# Designing a minibinder against 7,8-dihydroneopterin aldolase

The target is 7,8-dihydroneopterin aldolase from Cyanobacteriota.

Target sequence: MAETKIYLNGVRAYGYVGLLPEEQILGQWFAVDAVLTLDWSAAATSDDIADTYDYRTAIGTIHRQIQTGRYKLVERLAGAIAQELFTEPRLGHLHLKVIKQPPIPDFQGSVAVEISGDRTHFSPTPASIATPEAKPAKKKSKPSTLTAHA

Starting binder: GKLVVEKEGGKAQLVIPLKDKKTFEAAAKLLEQMTPEQLREVAKNNAAKLGYEIEEDDDGGSVKLSKYKKDDKYYLKITFKNGNSLALEFPQ

Predicted structure:
Amino acid sequence: MAETKIYLNGVRAYGYVGLLPEEQILGQWFAVDAVLTLDWSAAATSDDIADTYDYRTAIGTIHRQIQTGRYKLVERLAGAIAQELFTEPRLGHLHLKVIKQPPIPDFQGSVAVEISGDRTHFSPTPASIATPEAKPAKKKSKPSTLTAHA
Amino acid sequence: GKLVVEKEGGKAQLVIPLKDKKTFEAAAKLLEQMTPEQLREVAKNNAAKLGYEIEEDDDGGSVKLSKYKKDDKYYLKITFKNGNSLALEFPQ
Repeated sequence: MAETKIYLNGVRAYGYVGLLPEEQILGQWFAVDAVLTLDWSAAATSDDIADTYDYRTAIGTIHRQIQTGRYKLVERLAGAIAQELFTEPRLGHLHLKVIKQPPIPDFQGSVAVEISGDRTHFSPTPASIATPEAKPAKKKSKPSTLTAHA
Repeated sequence: GKLVVEKEGGKAQLVIPLKDKKTFEAAAKLLEQMTPEQLREVAKNNAAKLGYEIEEDDDGGSVKLSKYKKDDKYYLKITFKNGNSLALEFPQ
């Protein structure tokens, strides 16, 4: 069988993921490279969007996770992106790299995390969810302390 | 935080209040090591997060970082050449 892939290269968004308070307040640019393995071979003949995956959906997921995610670790951001991408049933395998430029004194480089896997890697099995505890704590929205200028 | 925007001749000022001194000092140390381009990116993206676009001069003038105390509050302000600004505020 032919293997088909979609490459997302350099998807950038500004976000507030980070362990350091200054990262969480000031933010930074993130970049994501992703390789989506899924069958689009029919679209190569049909020229029909229904026969492929609309990669704009993946770009939107990546943007939203970076912009609105409030994770301490870039590994957690990568996991959140992967989990949401696998809501697409046609996605068979994902290779994901998330790159940040953390504000470490005298550091001019970047840090990246990379993960590859299929649906079983990013989803809990039903058998591993032993007992629901008390309701999960509701996610608190940040209070808005700013008034938009009228 | 507070925003003051005046139309004619006014300056857009976006103020983000911080709740602790350690965070203010860490932000100051980080911003003081940034290039003017990095400072511009921080100010523009934080304004955009809050729904505002900071307009810049057409010639791409430099930004300035200032740190000062006024009315018993500490400020760390990124000011564009045209006077528009984004500031972190730490009340004493």

Every structure and every effect on binding described here is a computational prediction, not a measurement.

## The binder's second helix

The first design makes V4I/A27D/N45F/N46E in the starting binder, our initial parent sequence. Binder V4 has no steady target contact, A27 grazes target E22 and L26, and N45 rests against target Y14. N46 packs against target Y16 and hydrogen-bonds to it and to the backbone of target L26. Looking at these mutations together, the predicted binding verdict is strongly unfavorable, and no reliable pose emerges. Losing the amide at 46 could be costly, but no single mutation can be blamed.

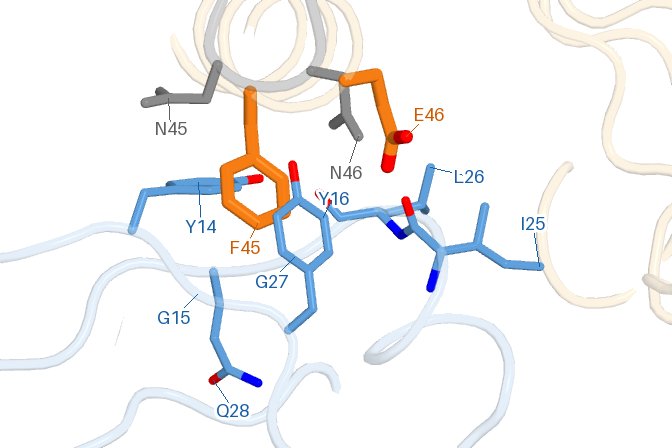
N46E and N45F laid onto the parent's pose near target Y14, Y16 and L26, with old side chains gray, new ones orange and target residues blue. The close-ups each come from a single predicted structure, whose polar contacts are dashed; the text follows the consensus of the predictions, so the two can differ.

Next comes K49F, at a binder lysine that lies against target Y16 and near the like charge of target R70. The variant is predicted to associate far less readily than the parent sequence, and cannot be placed with confidence. Removing a repulsion and offering a ring to a tyrosine sounds attractive, but this site may need a flexible side chain with a polar tip.

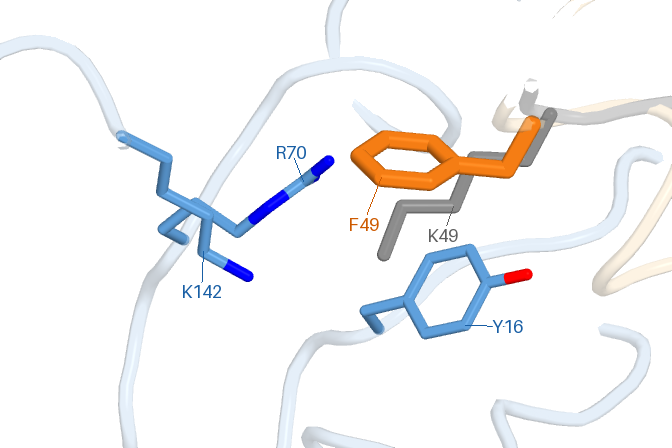
K49F laid onto the parent's pose near target Y16, R70 and K142.

## The first helix and its surroundings

In G9D/A27V/Q33S/K81E, the binder's loop residues G9 and K81 start without steady target contacts. On the first helix, A27 grazes target E22 and L26, and Q33 grazes target P105. With these mutations installed, the design is expected to be a superior binder, and it becomes the parent sequence. V27 now packs against E22 and L26, while the other three make no steady contact. The pose shifts, and binder T23 leaves target P21. Valine filling space beside L26 is a plausible explanation, though this design does not isolate it.

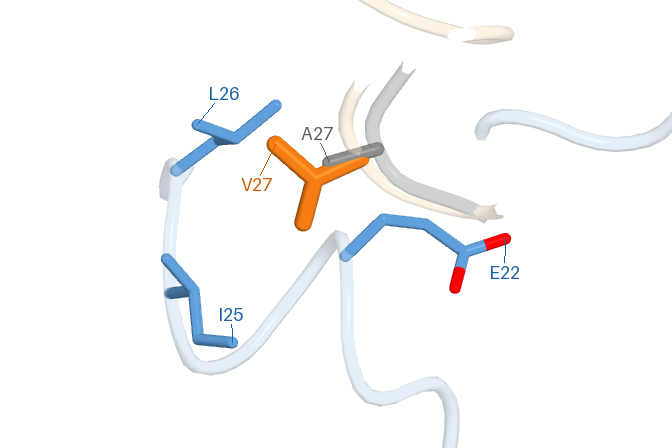
A27V beside target E22, I25 and L26.

L31K changes a first-helix leucine that packs against target L26. Here the computed verdict is strongly unfavorable, with no dependable pose. Lysine probably brings a charge into a hydrophobic contact, where it would have to shed water without gaining a partner.

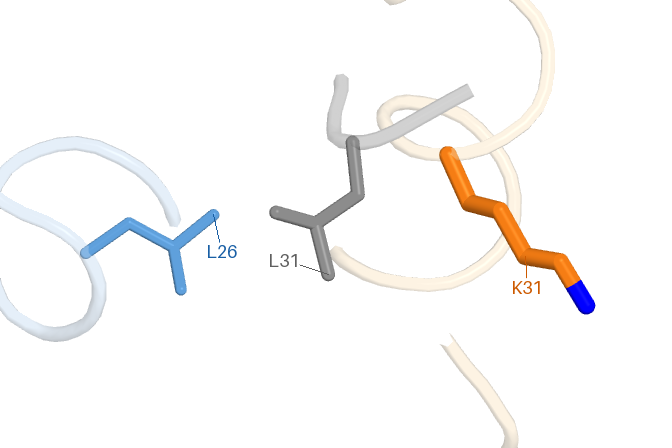
L31K beside target L26.

A26V/L31R/N45F/N46M alters both helices. Binder A26 brushes target E22, L31 meets target L26, and N45 meets target Y14, while N46 lies against target Y16 and hydrogen-bonds to the L26 backbone. This variant is predicted to associate far less readily than the parent sequence, and its placement is uncertain. A charge at 31 and a methionine unable to replace the amide's hydrogen bond are both suspects.

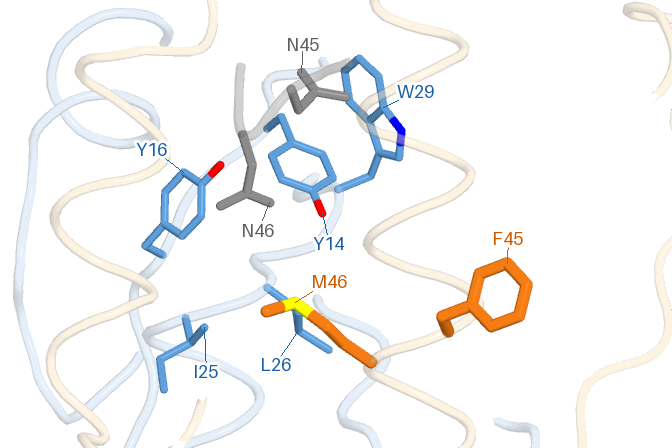
N46M and N45F laid onto the parent's pose near target Y14, Y16, L26 and W29.

M34R sits in the loop after the first helix, where the methionine has no steady target contact. With M34R installed, the model expects an inferior binder. The pose shifts, and the arginine only skims target P103. Proline offers no charge to pair with, so the arginine may gain little to offset the disturbance.

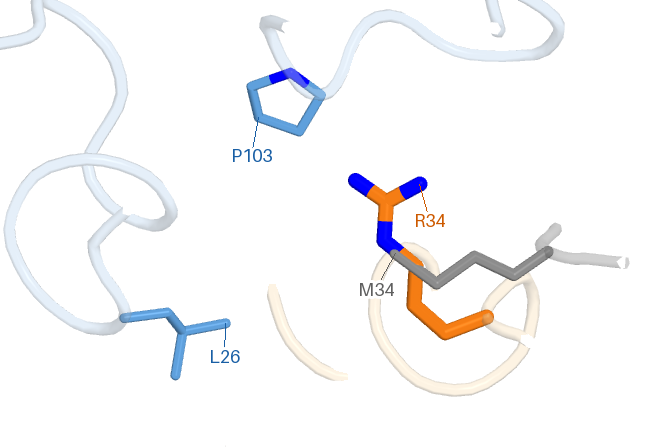
M34R near target L26 and P103.

## Target Y16, target W29 and outlying binder positions

K49R returns to the binder lysine that packs against target Y16 near target R70. Looking at K49R, the predicted verdict is favorable, and the mutation joins the parent sequence. Arginine keeps the packing and adds a hydrogen bond to Y16, which likely explains the gain. Its flat guanidinium group can donate hydrogen bonds in several directions, and the nearby positive charge of R70 appears tolerable.

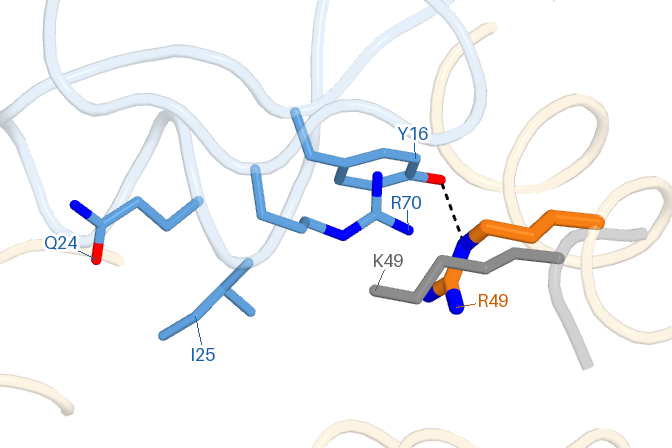
K49R with target Y16, Q24, I25 and R70.

K67L changes a lysine on the binder's fourth strand that has no steady target contact. The variant is predicted to associate far less readily than the parent sequence. Leucine makes no steady contact either, yet the pose moves: binder L18 and T23 settle against target I25 and P21, and binder R49 loses its hydrogen bond to target Y16. That loss may matter, but the contacts do not show how position 67 causes it.

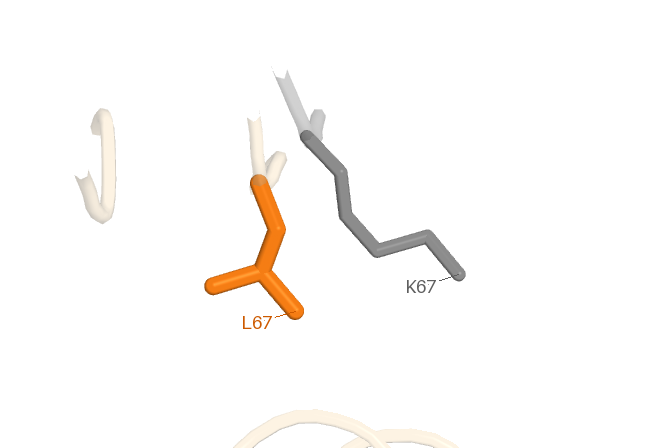
K67L, with the old binder laid onto the new pose and no target residue close enough to draw.

E41D shortens a second-helix glutamate that hydrogen-bonds to target W29 and packs against it. With E41D installed, the binder is expected to be superior, and the mutation is carried forward. Aspartate keeps the hydrogen bond but gives up the packing. A shorter side chain has less freedom to lose on binding, so it may make the same bond at lower cost.

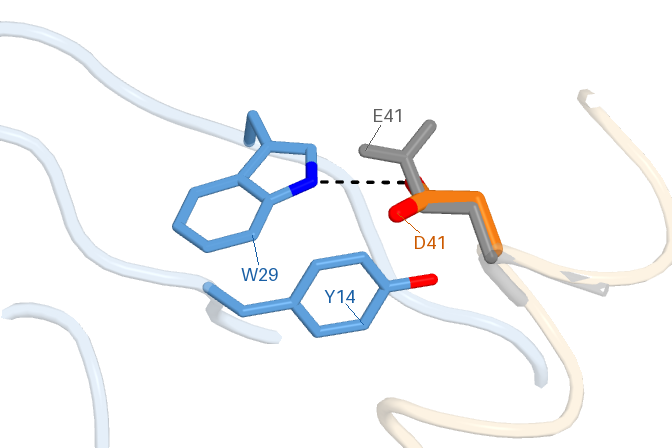
E41D beside target Y14 and W29.

G60N replaces a binder loop glycine with no steady target contact. The computed verdict on this one is unfavorable. Asparagine also stays clear of the target, while the pose shifts and binder L18 packs against target I25. The contacts do not explain the decline, though the loop may depend on glycine's backbone flexibility.

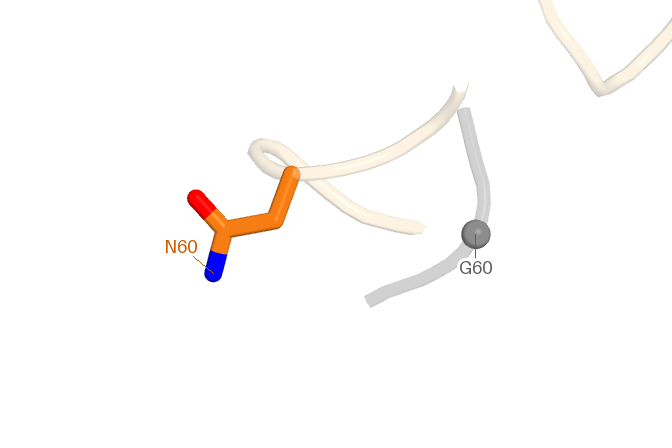
G60N, with the old binder laid onto the new pose and no target residue within drawing range.

## Around target E22, I25 and L26

L30A trims a first-helix leucine that packs against target E22, L26 and P103. The variant is predicted to associate less readily than the parent sequence. Alanine retains only E22, and in the shifted pose binder K29 meets target P105. Leucine's reach to L26 and P103 seems to be worth more than this new contact.

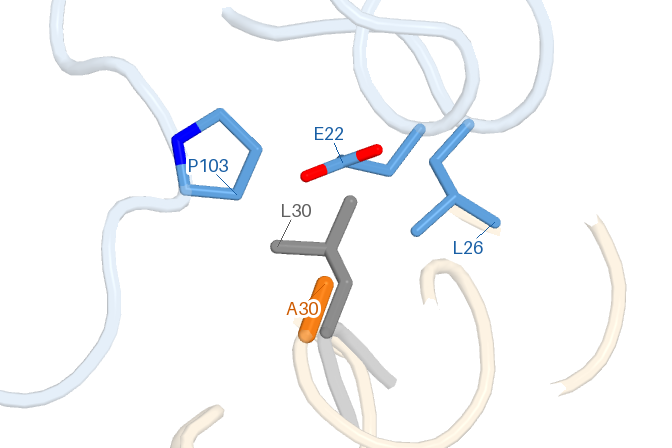
L30A near target E22, L26 and P103, with the old binder laid onto the new pose.

V27L enlarges the binder valine that rests against target E22 and L26. With leucine installed, the model expects an inferior binder. L27 keeps those contacts and also reaches target I25, so touching more of the target is not enough. The space may simply suit a compact side chain better.

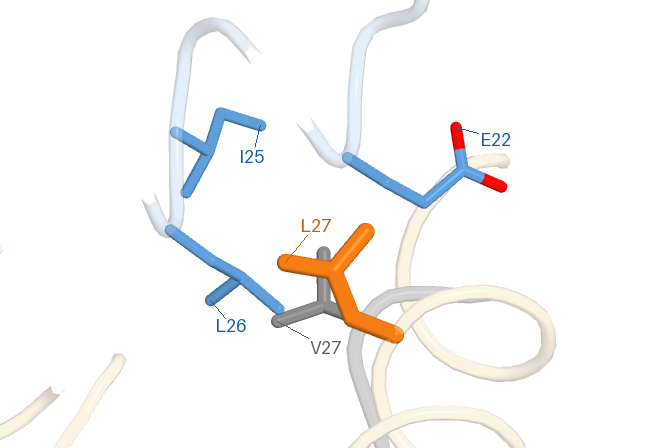
V27L near target E22, I25 and L26, with the old binder laid onto the new pose.

L3I/L18F/N45M/N46Y changes binder L3 and L18, which graze target I25, along with both interface asparagines. N45 packs against target Y14 and W29, and N46 packs against target Y16 while hydrogen-bonding to it and to the L26 backbone. For this combination the predicted verdict is strongly unfavorable, and no trustworthy pose is found. Tyrosine may be too large for the site at 46, but the other mutations could contribute.

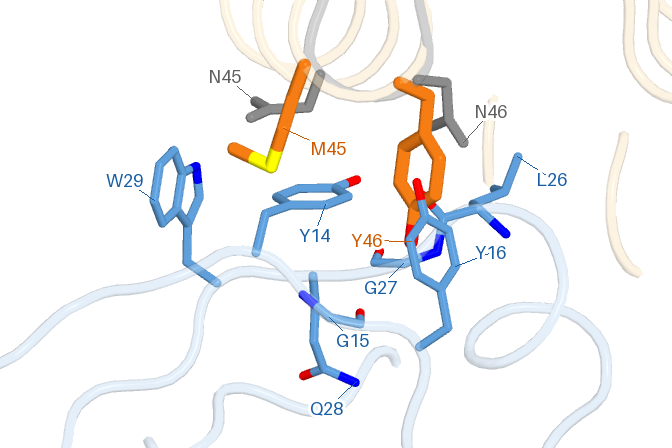
N46Y and N45M laid onto the parent's pose near target Y14, Y16, L26 and W29.

L18T alters that second-strand leucine alone, at its light contact with target I25. The variant is computed to associate less readily than the parent sequence. Threonine makes no steady contact, and the pose shifts. So faint a contact hardly explains the result; leucine may also support the binder's own fold.

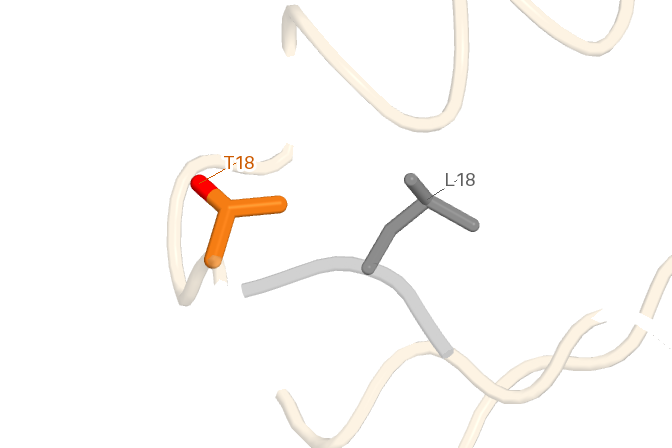
L18T, with the old binder laid onto the new pose and no target residue near enough to show.

In A26S/V27F/N45R/R49K, binder A26 starts out brushing target E22, V27 packs against target E22 and L26, and N45 against target Y14 and W29. R49 lies against target Y16 and hydrogen-bonds to it, near target R70. With all four installed, the binder is expected to be far inferior, and it has no reliable pose. Lysine at 49 allowed a pose in earlier designs, so suspicion falls more on the others, particularly the added bulk at 27 and 45.

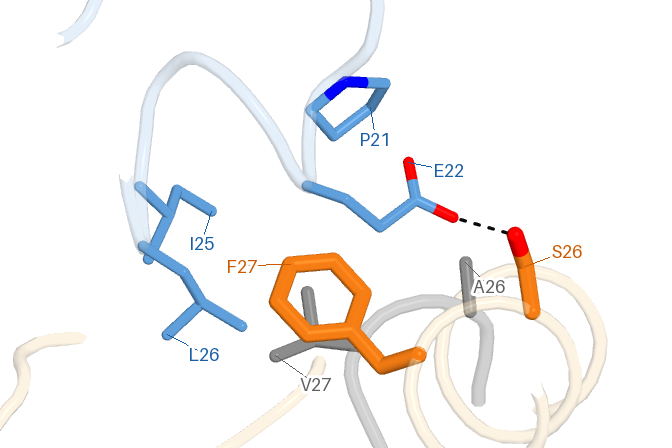
V27F and A26S near target P21, E22, I25 and L26.

## The rim at target I25 and the contact with Y14

I16Y changes a second-strand isoleucine that grazes target I25 and L26. Looking at I16Y, the predicted verdict is strongly unfavorable. The new tyrosine only brushes I25. The pose shifts so that binder V5 meets target A148 and binder L18 meets I25, while binder N45 leaves target W29. The large ring may push the binder out of its preferred seating.

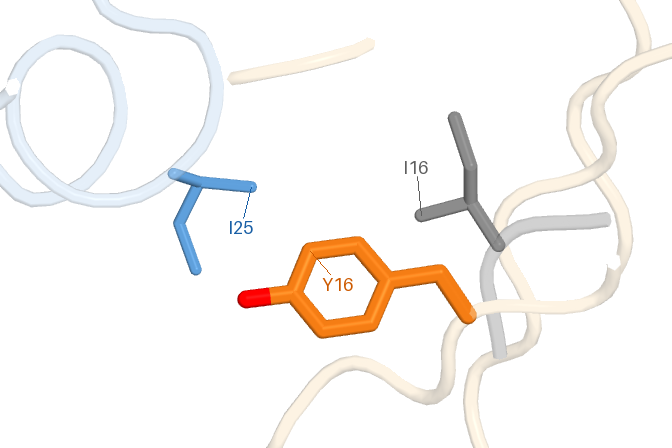
I16Y near target I25, with the old binder laid onto the new pose.

L3H replaces a leucine near the binder's N-terminus that just reaches target I25. The variant is predicted to associate less readily than the parent sequence. Histidine makes no steady contact, and as the pose shifts, binder L18 and V27 pack against I25 while binder N45 loses target W29. Again, contact gained at I25 does not seem to repay a loss at W29.

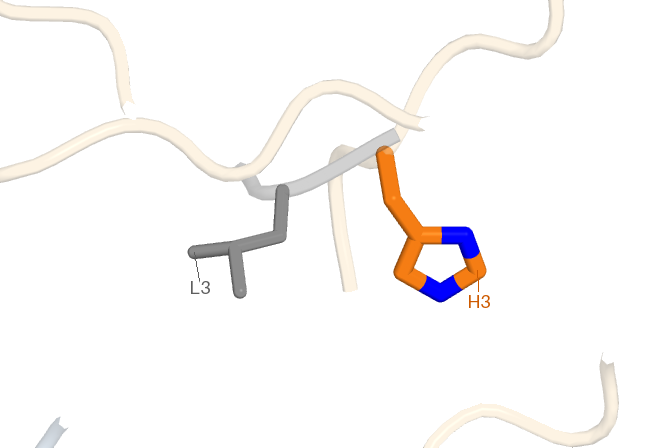
L3H, with the old binder laid onto the new pose and no target residue close enough to appear.

N45T isolates the second-helix asparagine that packs against target Y14 and W29. With N45T installed, the model expects a far inferior binder. Threonine keeps only Y14, and the pose shifts. Binder R49 gains target Q67 but loses its hydrogen bond to target Y16, binder N46 no longer packs against Y16, and binder L30 leaves target L26. Asparagine's flat amide may fit against the rings in a way that branched threonine cannot, helping to position both helices.

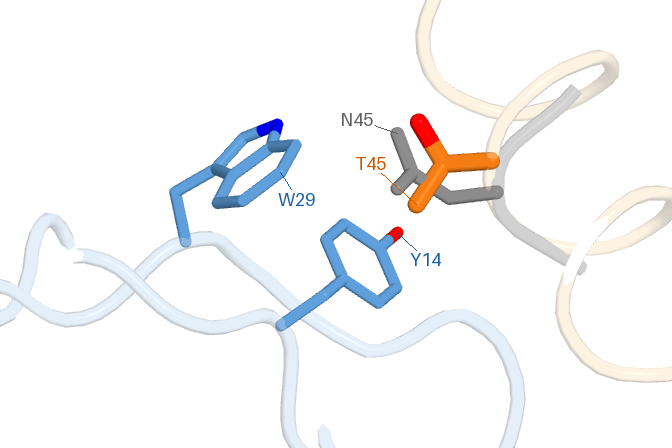
N45T beside target Y14 and W29.

## What this target wants from a binder

The best design carries G9D/A27V/Q33S/E41D/K49R/K81E. It has a confidently modelled interface and is predicted to bind far better than the starting binder.

Final binder: GKLVVEKEDGKAQLVIPLKDKKTFEAVAKLLESMTPEQLRDVAKNNAARLGYEIEEDDDGGSVKLSKYKKDDKYYLKITFENGNSLALEFPQ

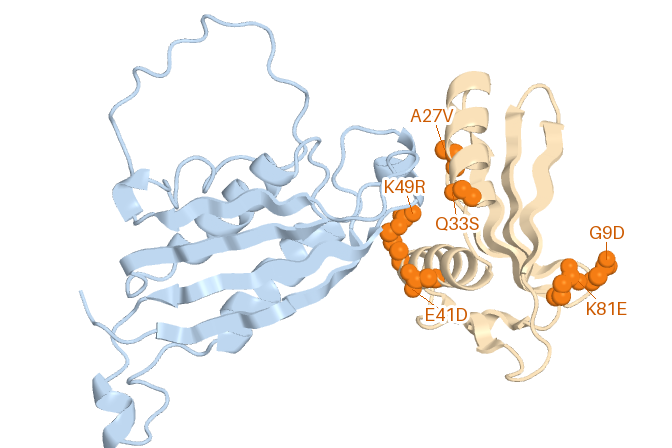
The final complex, with the target pale blue, the binder pale orange and side chains that differ from the start shown as orange spheres.

The predictions favor hydrophobic side chains around target L26, supplied by binder V27, L30, L31 and V42. Size matters here: valine is preferred to leucine at 27, while 30 does better with leucine, which reaches target L26 and P103, than with alanine. Position 31 should stay uncharged.

Against the target's aromatic residues, the predictions favor polar side chains on the second helix. D41 hydrogen-bonds to target W29, N45 packs against Y14 and W29, and R49 both packs against Y16 and hydrogen-bonds to it. N46 hydrogen-bonds to Y16 and the L26 backbone and looks worth keeping, although it was only ever replaced alongside other mutations.

The predictions argue against aromatic rings at binder positions 16 and 49, threonine at 45, arginine at 34, and trading the central contacts for extra packing on target I25. They also favor keeping binder L3, L18, G60 and K67, even though these residues make little or no contact with the target.